# Interface edits in an antibody Fv against a bacterial phage-related protein

A lone tryptophan, set on a strand beside a lysine-rich helix, distinguished the site examined on the target, a bacterial phage-related protein. All structures and changes in binding described here were computed, not measured.

Target sequence: MEQHRKRLYWEGSAKKDFKEFPIDVQKDMGVALFVVQLGGLPDSAKPWKGLGSGVHELVEDHRGDTFRAVYTVRLGDAVHVLHAFQKKSKSGAATPQPDVELIEKRLKAVLARHGAGRRTQ

Starting Fv: VH: QVQLVQSGAEVKKPGASVKVSCKASGYTLTDHKIHWVRQAPGQGLEWMGWIDPARGGTNYAQKVQGRVTMTADTSTSTAYMDLRSLRSDDTAVYYCARESTTGDFDVWGQGTTVTVSS VL: DIVMTQTPLSLSVTPGQPASISCKSSQSLLDEVGEIDLYWYLQKPGQPPQLLIYEASRRASGVPDRFSGSGSGTDFTLKISRVEAEDVGIYYCMQDLESPDTFGQGTKVEIK

In silico complex, binder last:
């Protein structure tokens, strides 16, 4: 009867950045993140290419603006939200380079904290 | 050792401005937002706003909107809070605080006393 | 603005006895990802505040297990199972569900 739910972790300022989104975007992404915590893949999720398996982005359109939250499920029993941001360019198939670099930096930090295995004492 | 070290006490007259500094060490300033919280004598804590040093974004409490500017200098790892048009009810200890990944304030500066009197 | 109301505003406790502090919010602090945006801070005499509890019930690193937080919705409680001399100070609850962040008025805890 119990369903296992992965714990949600937020990297850097990701949660506070997410909380600046319109409330309707927060609600839709919250539902999507709950699906991810249950081991599913929500309809709004797309793979995030270039950072290996298990990295995805949630995409929500709201009143002509696009909002994104990038997460990873690569680390066992956890969902890590790496970055939440608004994409402002209508022609932007590409994510702005500063957001890409922040996602990479935070993913590396998450992996360094948890992916070391049993090396430490 | 993660630390926030603030500038020294200030005495100002009404109508003047004050700029308080908050120097970060032991971590990279751009990894965390910096909040400013003040405490009037014998009173509780009052949130003033935050700055995102990575992107320069700010969010100010309505009570100080229009009178406050929060900035960051990543080359010196220092955040600043500039409060203008000072009034006697701006007399307080001003704290800077680092926002942790869980949303709380995990590291606080030692506080800067600003006294506004004629 | 979300109003945070603490009771009592002052508490005098015999060493080794329990203490309990209530915090009530003017609206639910459950956010859109199912987390409770409620925090407890302690401000010891002459010091800046320090974090005790986040997410209503989770102890910050280094906080003794005699501190516990509980509650949901609009009603929250901080308990100290056995008050020690080092626990003296002013306790604040805080919310960050929505801007501006707001604090309770504070509860001063003293040893009698």
């Amino acid at each position: 009867m119990e369903q296992h739910r992965k714990r949600l972790y937020w990297e850097g300022s990701a949660k506070k950045d997410f909380k600046e989104f319109p409330i309707d975007v927060q609600k839709d992404m919250g539902v999507a993140l709950f699906v991810v915590q249950l081991g599913g893949l929500p309809d709004s999720a797309k793979p995030w290419k270039g950072l290996g398996s298990g990295v995805h982005e949630l995409v929500e359109d709201h009143r002509g603006d696009t909002f994104r939250a990038v997460y990873t499920v690569r680390l066992g029993d956890a969902v890590h939200v790496l970055h939440a941001f608004q994409k402002k360019s209508k022609s932007g198939a590409a994510t702005p380079q500063p957001d890409v670099e922040l996602i990479e930096k935070r993913l590396k930090a998450v992996l360094a904290r948890h992916g070391a295995g049993r090396r430490t004492q | 050792q993660v630390q926030l070290v603030q500038s020294g006490a200030e005495v100002k007259k009404p109508g003047a401005s004050v700029k308080v500094s908050c120097k970060a060490s032991g971590y990279t300033l751009t990894d965390h937002k910096i909040h400013w919280v003040r405490q009037a004598p014998g009173q509780g804590l009052e949130w003033m706003g935050w700055i995102d040093p990575a992107r320069g974004g700010t969010n100010y409490a309505q009570k100080v909107q229009g009178r406050v500017t929060m900035t960051a200098d990543t080359s010196t790892s220092t955040a600043y809070m500039d409060l203008r048009s000072l009034r006697s009810d701006d007399t307080a200890v001003y704290y800077c605080a680092r926002e942790s990944t869980t949303g709380d304030f995990d590291v606080w500066g030692q506080g800067t006393t600003v006294t506004v009197s004629s | 603005d979300i109003v945070m109301t603490q009771t009592p505003l002052s508490l005098s406790v015999t060493p080794g006895q329990p203490a309990s502090i209530s915090c009530k919010s003017s609206q639910s602090l459950l956010d859109e990802v199912g987390e409770i945006d409620l925090y407890w801070y302690l401000q010891k005499p002459g010091q800046p505040p320090q974090l005790l509890i986040y997410e209503a019930s989770r102890r910050a690193s280094g906080v003794p297990d005699r501190f516990s937080g509980s509650g949901s919705g609009t009603d929250f409680t901080l308990k100290i199972s056995r008050v020690e001399a080092e626990d003296v100070g002013i306790y604040y609850c805080m919310q960050d569900l929505e801007s501006p962040d707001t604090f309770g008025q504070g509860t001063k805890v003293e040893i009698k």

HC and LC mark the binder's heavy and light chains, and residues without a prefix belong to the target. Numbering is sequential along each chain. Each variant was built on, and compared with, the best design so far, called the reference.

(1) HC W50K replaced a CDR-H2 tryptophan that only grazed E20. For this edit, the predicted binding verdict was neutral, and the reference stood. The lysine formed a salt bridge with E20, which perhaps only repaid the loss of the ring.

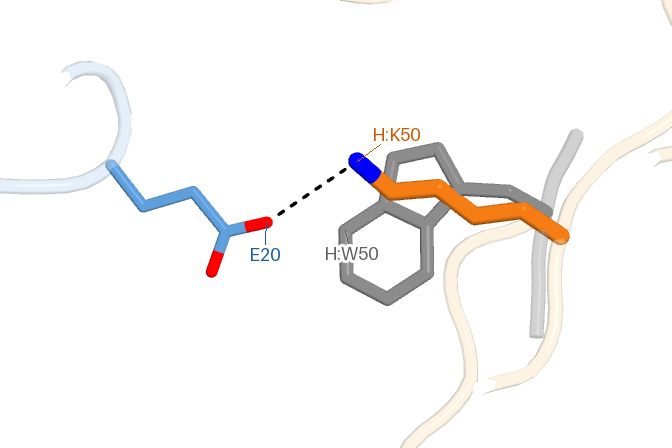
HC W50K beside E20, with the old side chain gray, the new one orange and the target's residues blue. Each close-up shows one of several predicted models, with close polar atoms joined by dashes; a bond that most other predictions lack is treated as absent in the text.

(2) LC E35F removed a CDR-L1 glutamate that hydrogen-bonded to W10 and paired with K15. As a result, predicted affinity fell sharply, and the edit was dropped. The complex could not be modelled reliably, but the position may need a hydrogen-bonding side chain, which phenylalanine lacks.

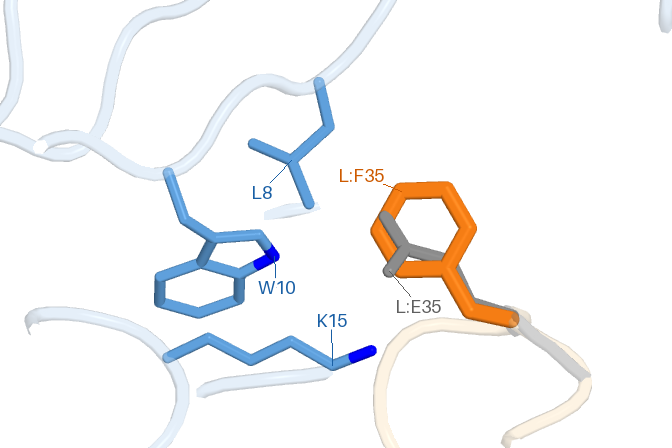
LC E35F with L8, W10 and K15.

(3) HC R55Q and LC D31T altered a CDR-H2 arginine that paired with D17 near R106, and a CDR-L1 aspartate that paired with K15. This variant was predicted to engage the target far less strongly than the reference did, and was discarded. No dependable structure emerged. Removing two salt bridges was a plausible cause, though neither edit could be singled out.

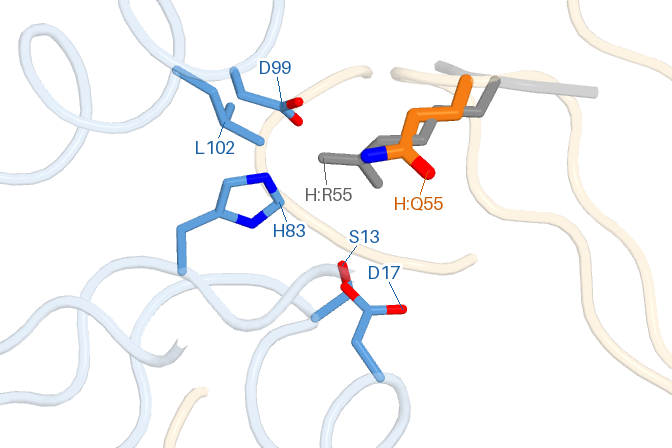
HC R55Q with S13, D17 and L102.

(4) HC G57K changed a CDR-H2 glycine with no stable contact, and LC E32Y a CDR-L1 glutamate lying against I23, Q26 and K27. The computed verdict on the pair was favorable, and both entered the reference. The tyrosine met the same three residues, while the lysine found no lasting partner in this model. A ring may cover that helical surface better, but this variant could not apportion the gain.

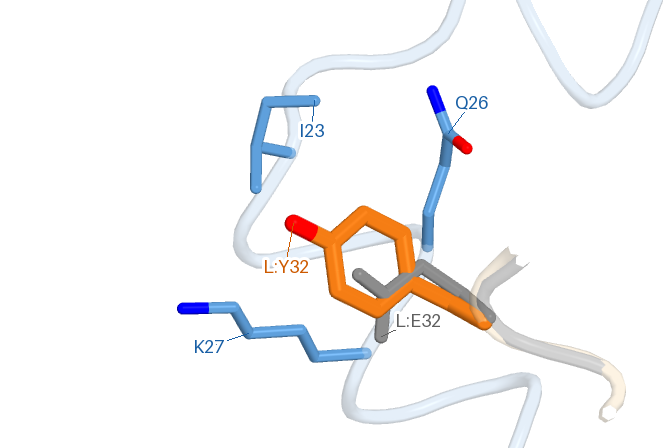
LC E32Y with I23, Q26 and K27.

(5) LC Y32D put aspartate in place of the tyrosine resting on I23, Q26 and K27. Modelled affinity decreased steeply in consequence, so tyrosine stayed. The aspartate reached Q26 and K27 but not I23, and a new hydrogen bond from HC N59 to E20 did not compensate. The patch probably rewarded nonpolar surface that a short, charged side chain could not supply.

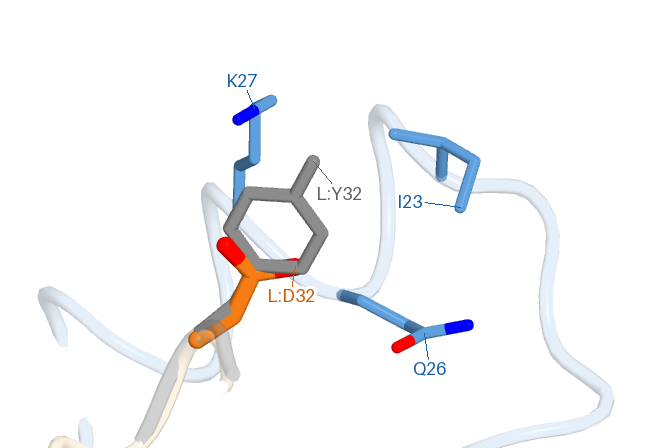
LC Y32D with I23, Q26 and K27.

(6) LC E35Y exchanged the glutamate that formed a salt bridge with K15. The variant was predicted to bind more strongly than the reference, and replaced it. The tyrosine lay against R7 and L8 and hydrogen-bonded to R7, Q37 and the L8 backbone. The binder shifted, separating HC D31 from K105 and moving HC K33 from D17 toward K16. Given the earlier phenylalanine result, the hydroxyl probably mattered more than the ring.

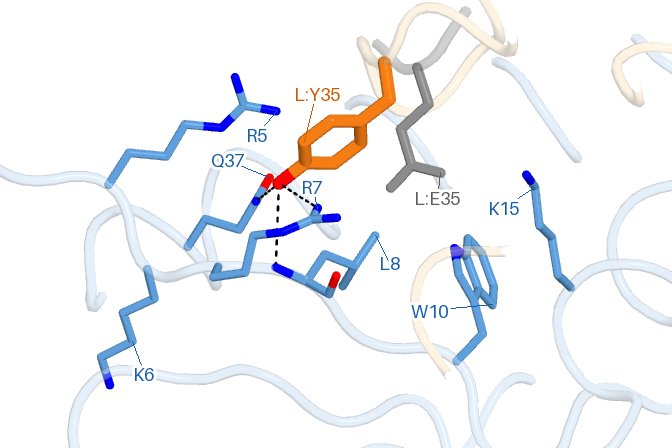
LC E35Y with R7, L8, K15 and Q37.

(7) HC K57G removed a lysine that now bridged D17 and E20, while HC S100T changed a CDR-H3 serine with no persistent contact. Taken together, they drew a strongly unfavorable binding prediction, and neither was kept. Glycine made no stable contact, and threonine merely brushed G12. The lost salt bridges were the likelier cause, although threonine may have contributed.

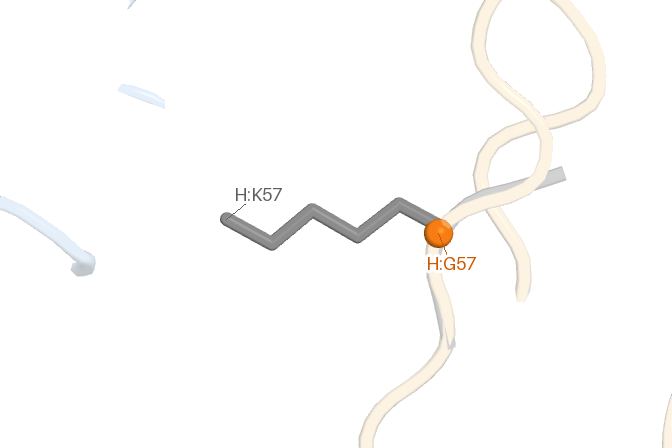
HC K57G, with the old binder laid onto the new pose and no target residue close enough to draw.

(8) LC V33M lengthened a CDR-L1 valine seated on L8, W10 and F18, with a backbone hydrogen bond to R5, and LC E55D shortened a CDR-L2 glutamate paired with R7. With these edits, predicted affinity dropped greatly, and the reference was retained. Methionine also reached G30 and L33, aspartate lost R7, and the binder moved. Either crowding of the hydrophobic patch or the broken salt bridge could have been responsible.

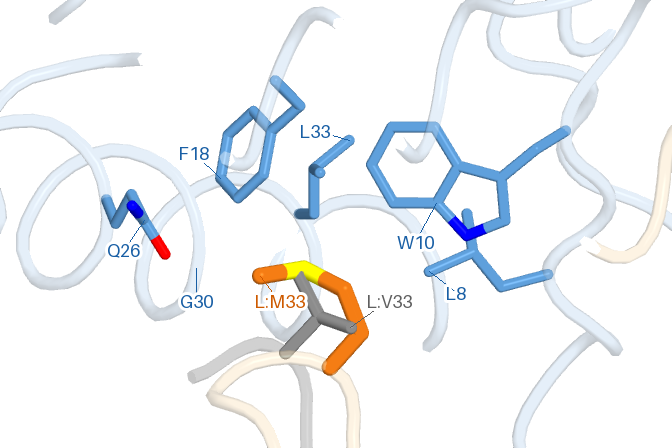
LC V33M with L8, W10, F18, G30 and L33.

(9) HC R55W replaced the arginine that bonded to S13 and D17, touched L102 and lay near R106. In the model, this variant engaged the target less strongly than the reference did, and it was set aside. Tryptophan rested against H83, P98, D99 and L102, but the wider packing apparently could not replace polar bonds to S13 and D17.

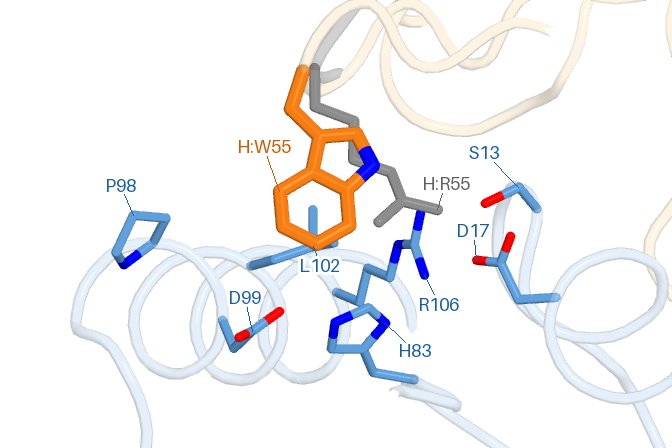
HC R55W with S13, D17, H83, P98, D99 and L102.

(10) LC Y35W changed the tyrosine bonded to R7, L8 and Q37, and LC L97Q a CDR-L3 leucine whose backbone bonded to K19. For this pair the computed verdict was unfavorable, and neither was carried forward. Glutamine added a hydrogen bond to K19, but tryptophan kept only packing against L8, and LC E55 lost R7. The missing polar contacts along the strand offered a likely, though unisolated, explanation.

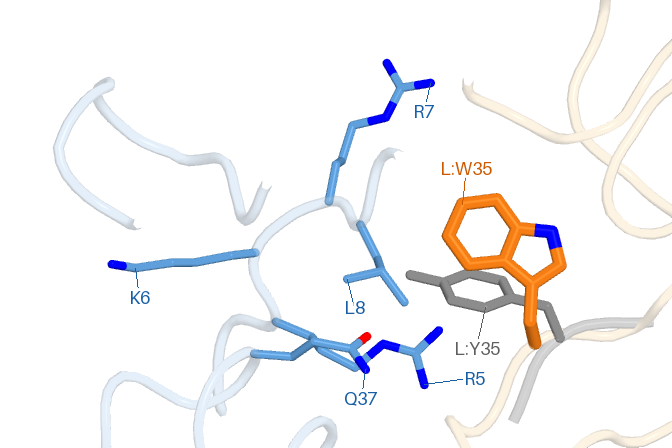
LC Y35W with R7, L8 and Q37.

(11) HC K57A truncated the lysine paired with D17 and E20. As a result, expected affinity decreased, and lysine was retained. Alanine had no steady partner, although LC D31 gained a salt bridge with K19. This single edit suggested that a positive charge beside the two target acids was useful in itself.

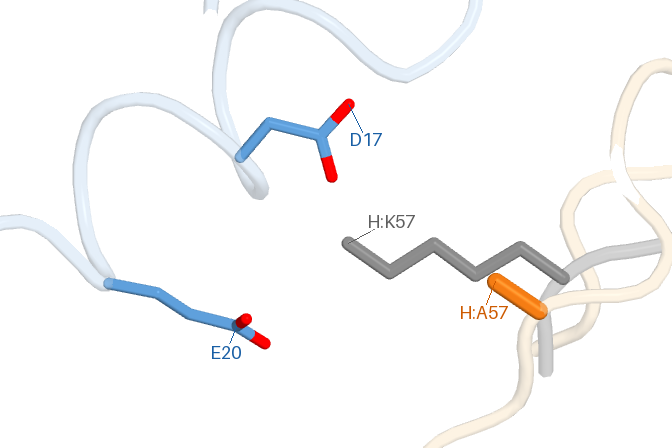
HC K57A with D17 and E20.

(12) LC D96W replaced a CDR-L3 aspartate that paired with K15 and K16 and bonded through its backbone to K19. The variant was predicted to bind far more weakly than the reference, and was not kept. Tryptophan lay against all three lysines, and the binder shifted. The cluster apparently needed a countercharge more than a bulky ring.

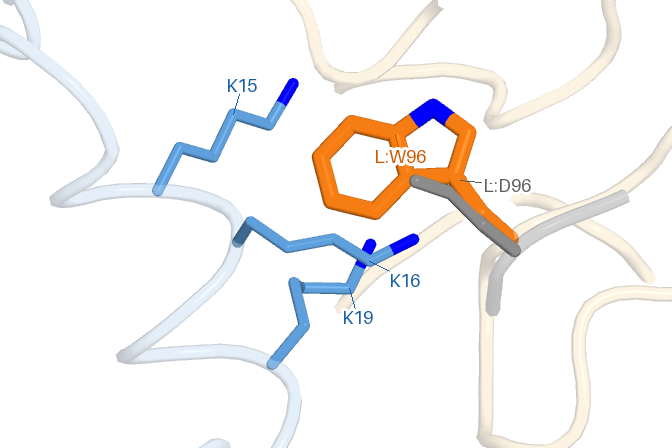
LC D96W with K15, K16 and K19, the old binder laid onto the new pose.

(13) HC T30W enlarged a CDR-H1 threonine that touched and hydrogen-bonded to K105. Here the predicted verdict was neutral, leaving the reference unchanged. Tryptophan spread over L102, K105 and R106, seemingly trading the hydrogen bond for packing of similar worth.

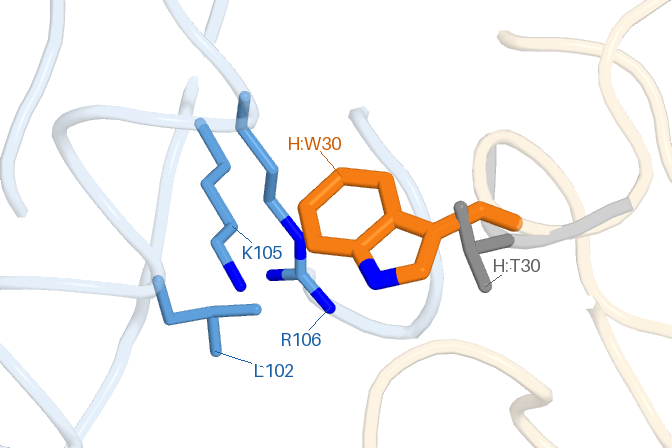
HC T30W with L102, K105 and R106.

(14) HC K33A trimmed a CDR-H1 lysine that touched S13 and K16, holding its charge near that of K16. Computed affinity increased as a result, and the variant became the reference. Alanine kept the S13 contact, HC E99 settled against K16, and LC D31 paired with K19, although LC Y35 lost its hydrogen bond to R7. Relief of repulsion between the lysines was the probable reason.

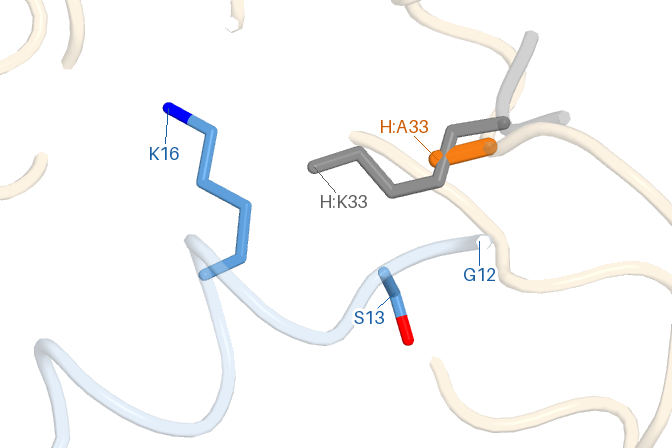
HC K33A with G12, S13 and K16.

(15) HC R55Q, now made alone, changed the arginine contacting S13, D17 and L102 near R106. The variant was predicted to engage the target about as strongly as the reference did, and was not adopted. Glutamine hydrogen-bonded to S13 and D17 and still touched L102, so polar bonding seemed sufficient without charge. This pointed toward LC D31T as the liability in variant 3, though the background differed.

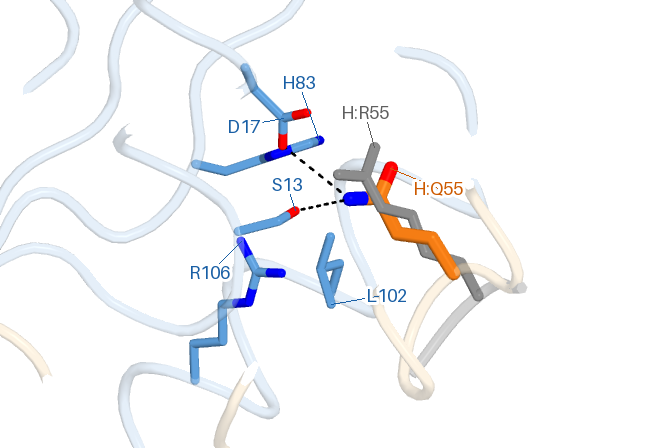
HC R55Q with S13, D17, L102 and R106.

(16) LC Y32F removed the hydroxyl from the tyrosine on I23, Q26 and K27. The modelled verdict on binding was neutral, and tyrosine remained. Phenylalanine covered the same residues, implying that the ring did the work here.

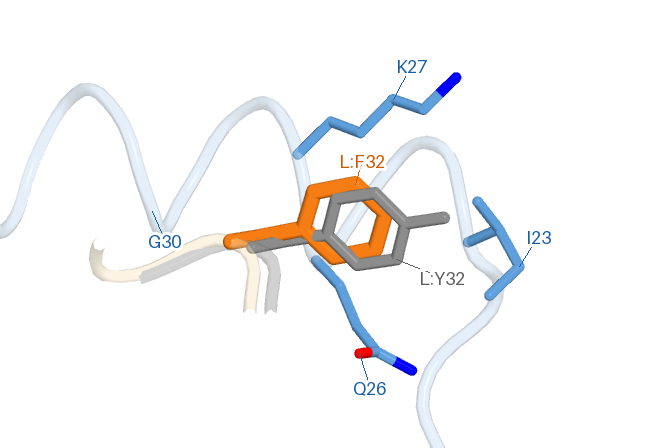
LC Y32F with I23, Q26, K27 and G30.

(17) HC T101S altered a CDR-H3 threonine lying on Y9 and W10, and LC Y35Q the tyrosine contacting R7, L8 and Q37. After both edits, predicted affinity held, and the reference stood. Serine preserved the Y9 contact and a backbone hydrogen bond with W10, while glutamine bonded to W10 and the L8 backbone. Unless the edits offset each other, suitable hydrogen bonds made a ring dispensable at LC 35.

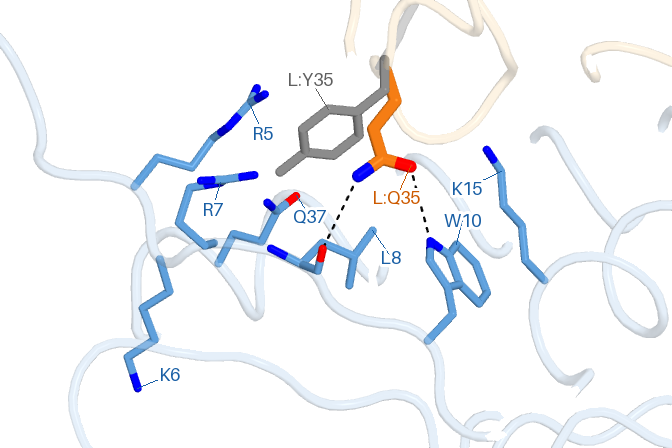
LC Y35Q with R7, L8, W10 and Q37.

The best design overall was variant 14, which carried HC K33A, HC G57K, LC E32Y and LC E35Y. It was predicted to bind far better than the start, with a confidently modelled interface.

Final Fv: VH: QVQLVQSGAEVKKPGASVKVSCKASGYTLTDHAIHWVRQAPGQGLEWMGWIDPARGKTNYAQKVQGRVTMTADTSTSTAYMDLRSLRSDDTAVYYCARESTTGDFDVWGQGTTVTVSS VL: DIVMTQTPLSLSVTPGQPASISCKSSQSLLDYVGYIDLYWYLQKPGQPPQLLIYEASRRASGVPDRFSGSGSGTDFTLKISRVEAEDVGIYYCMQDLESPDTFGQGTKVEIK

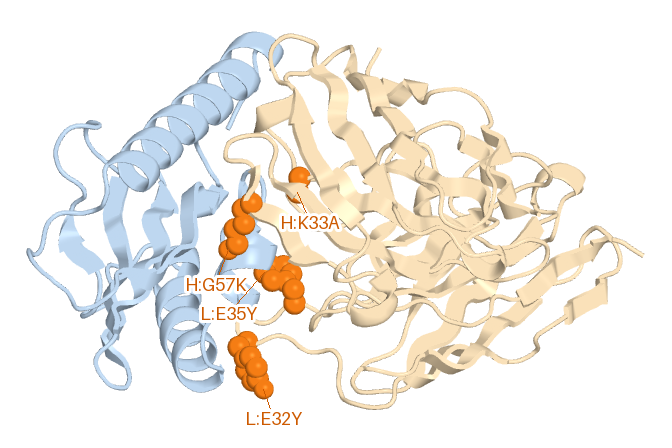
The final complex, with the target pale blue, the binder pale orange and side chains that differ from the start as orange spheres.

Overall, the predictions favored a binder that matched the target's charges locally. Acids at LC 31, LC 37, LC 96 and LC 101 faced K15, K16 and K19, although only LC 96 was tested alone, and glutamate at LC 55 met R7. Lysine at HC 57 suited D17 and E20, whereas HC 33, beside K16, was better small and uncharged. LC 32 favored an aromatic ring against I23, Q26 and K27; LC 35, a side chain able to hydrogen-bond to the L8 backbone; and HC 55, a polar partner for S13 and D17. Around W10, the best model retained a compact valine at LC 33 and a backbone hydrogen bond from HC 101.

The predictions disfavored aspartate at LC 32, truncation at HC 57, and large rings that sacrificed polar bonds at LC 35, LC 96 or HC 55. Touching more of the target did not by itself improve predicted binding.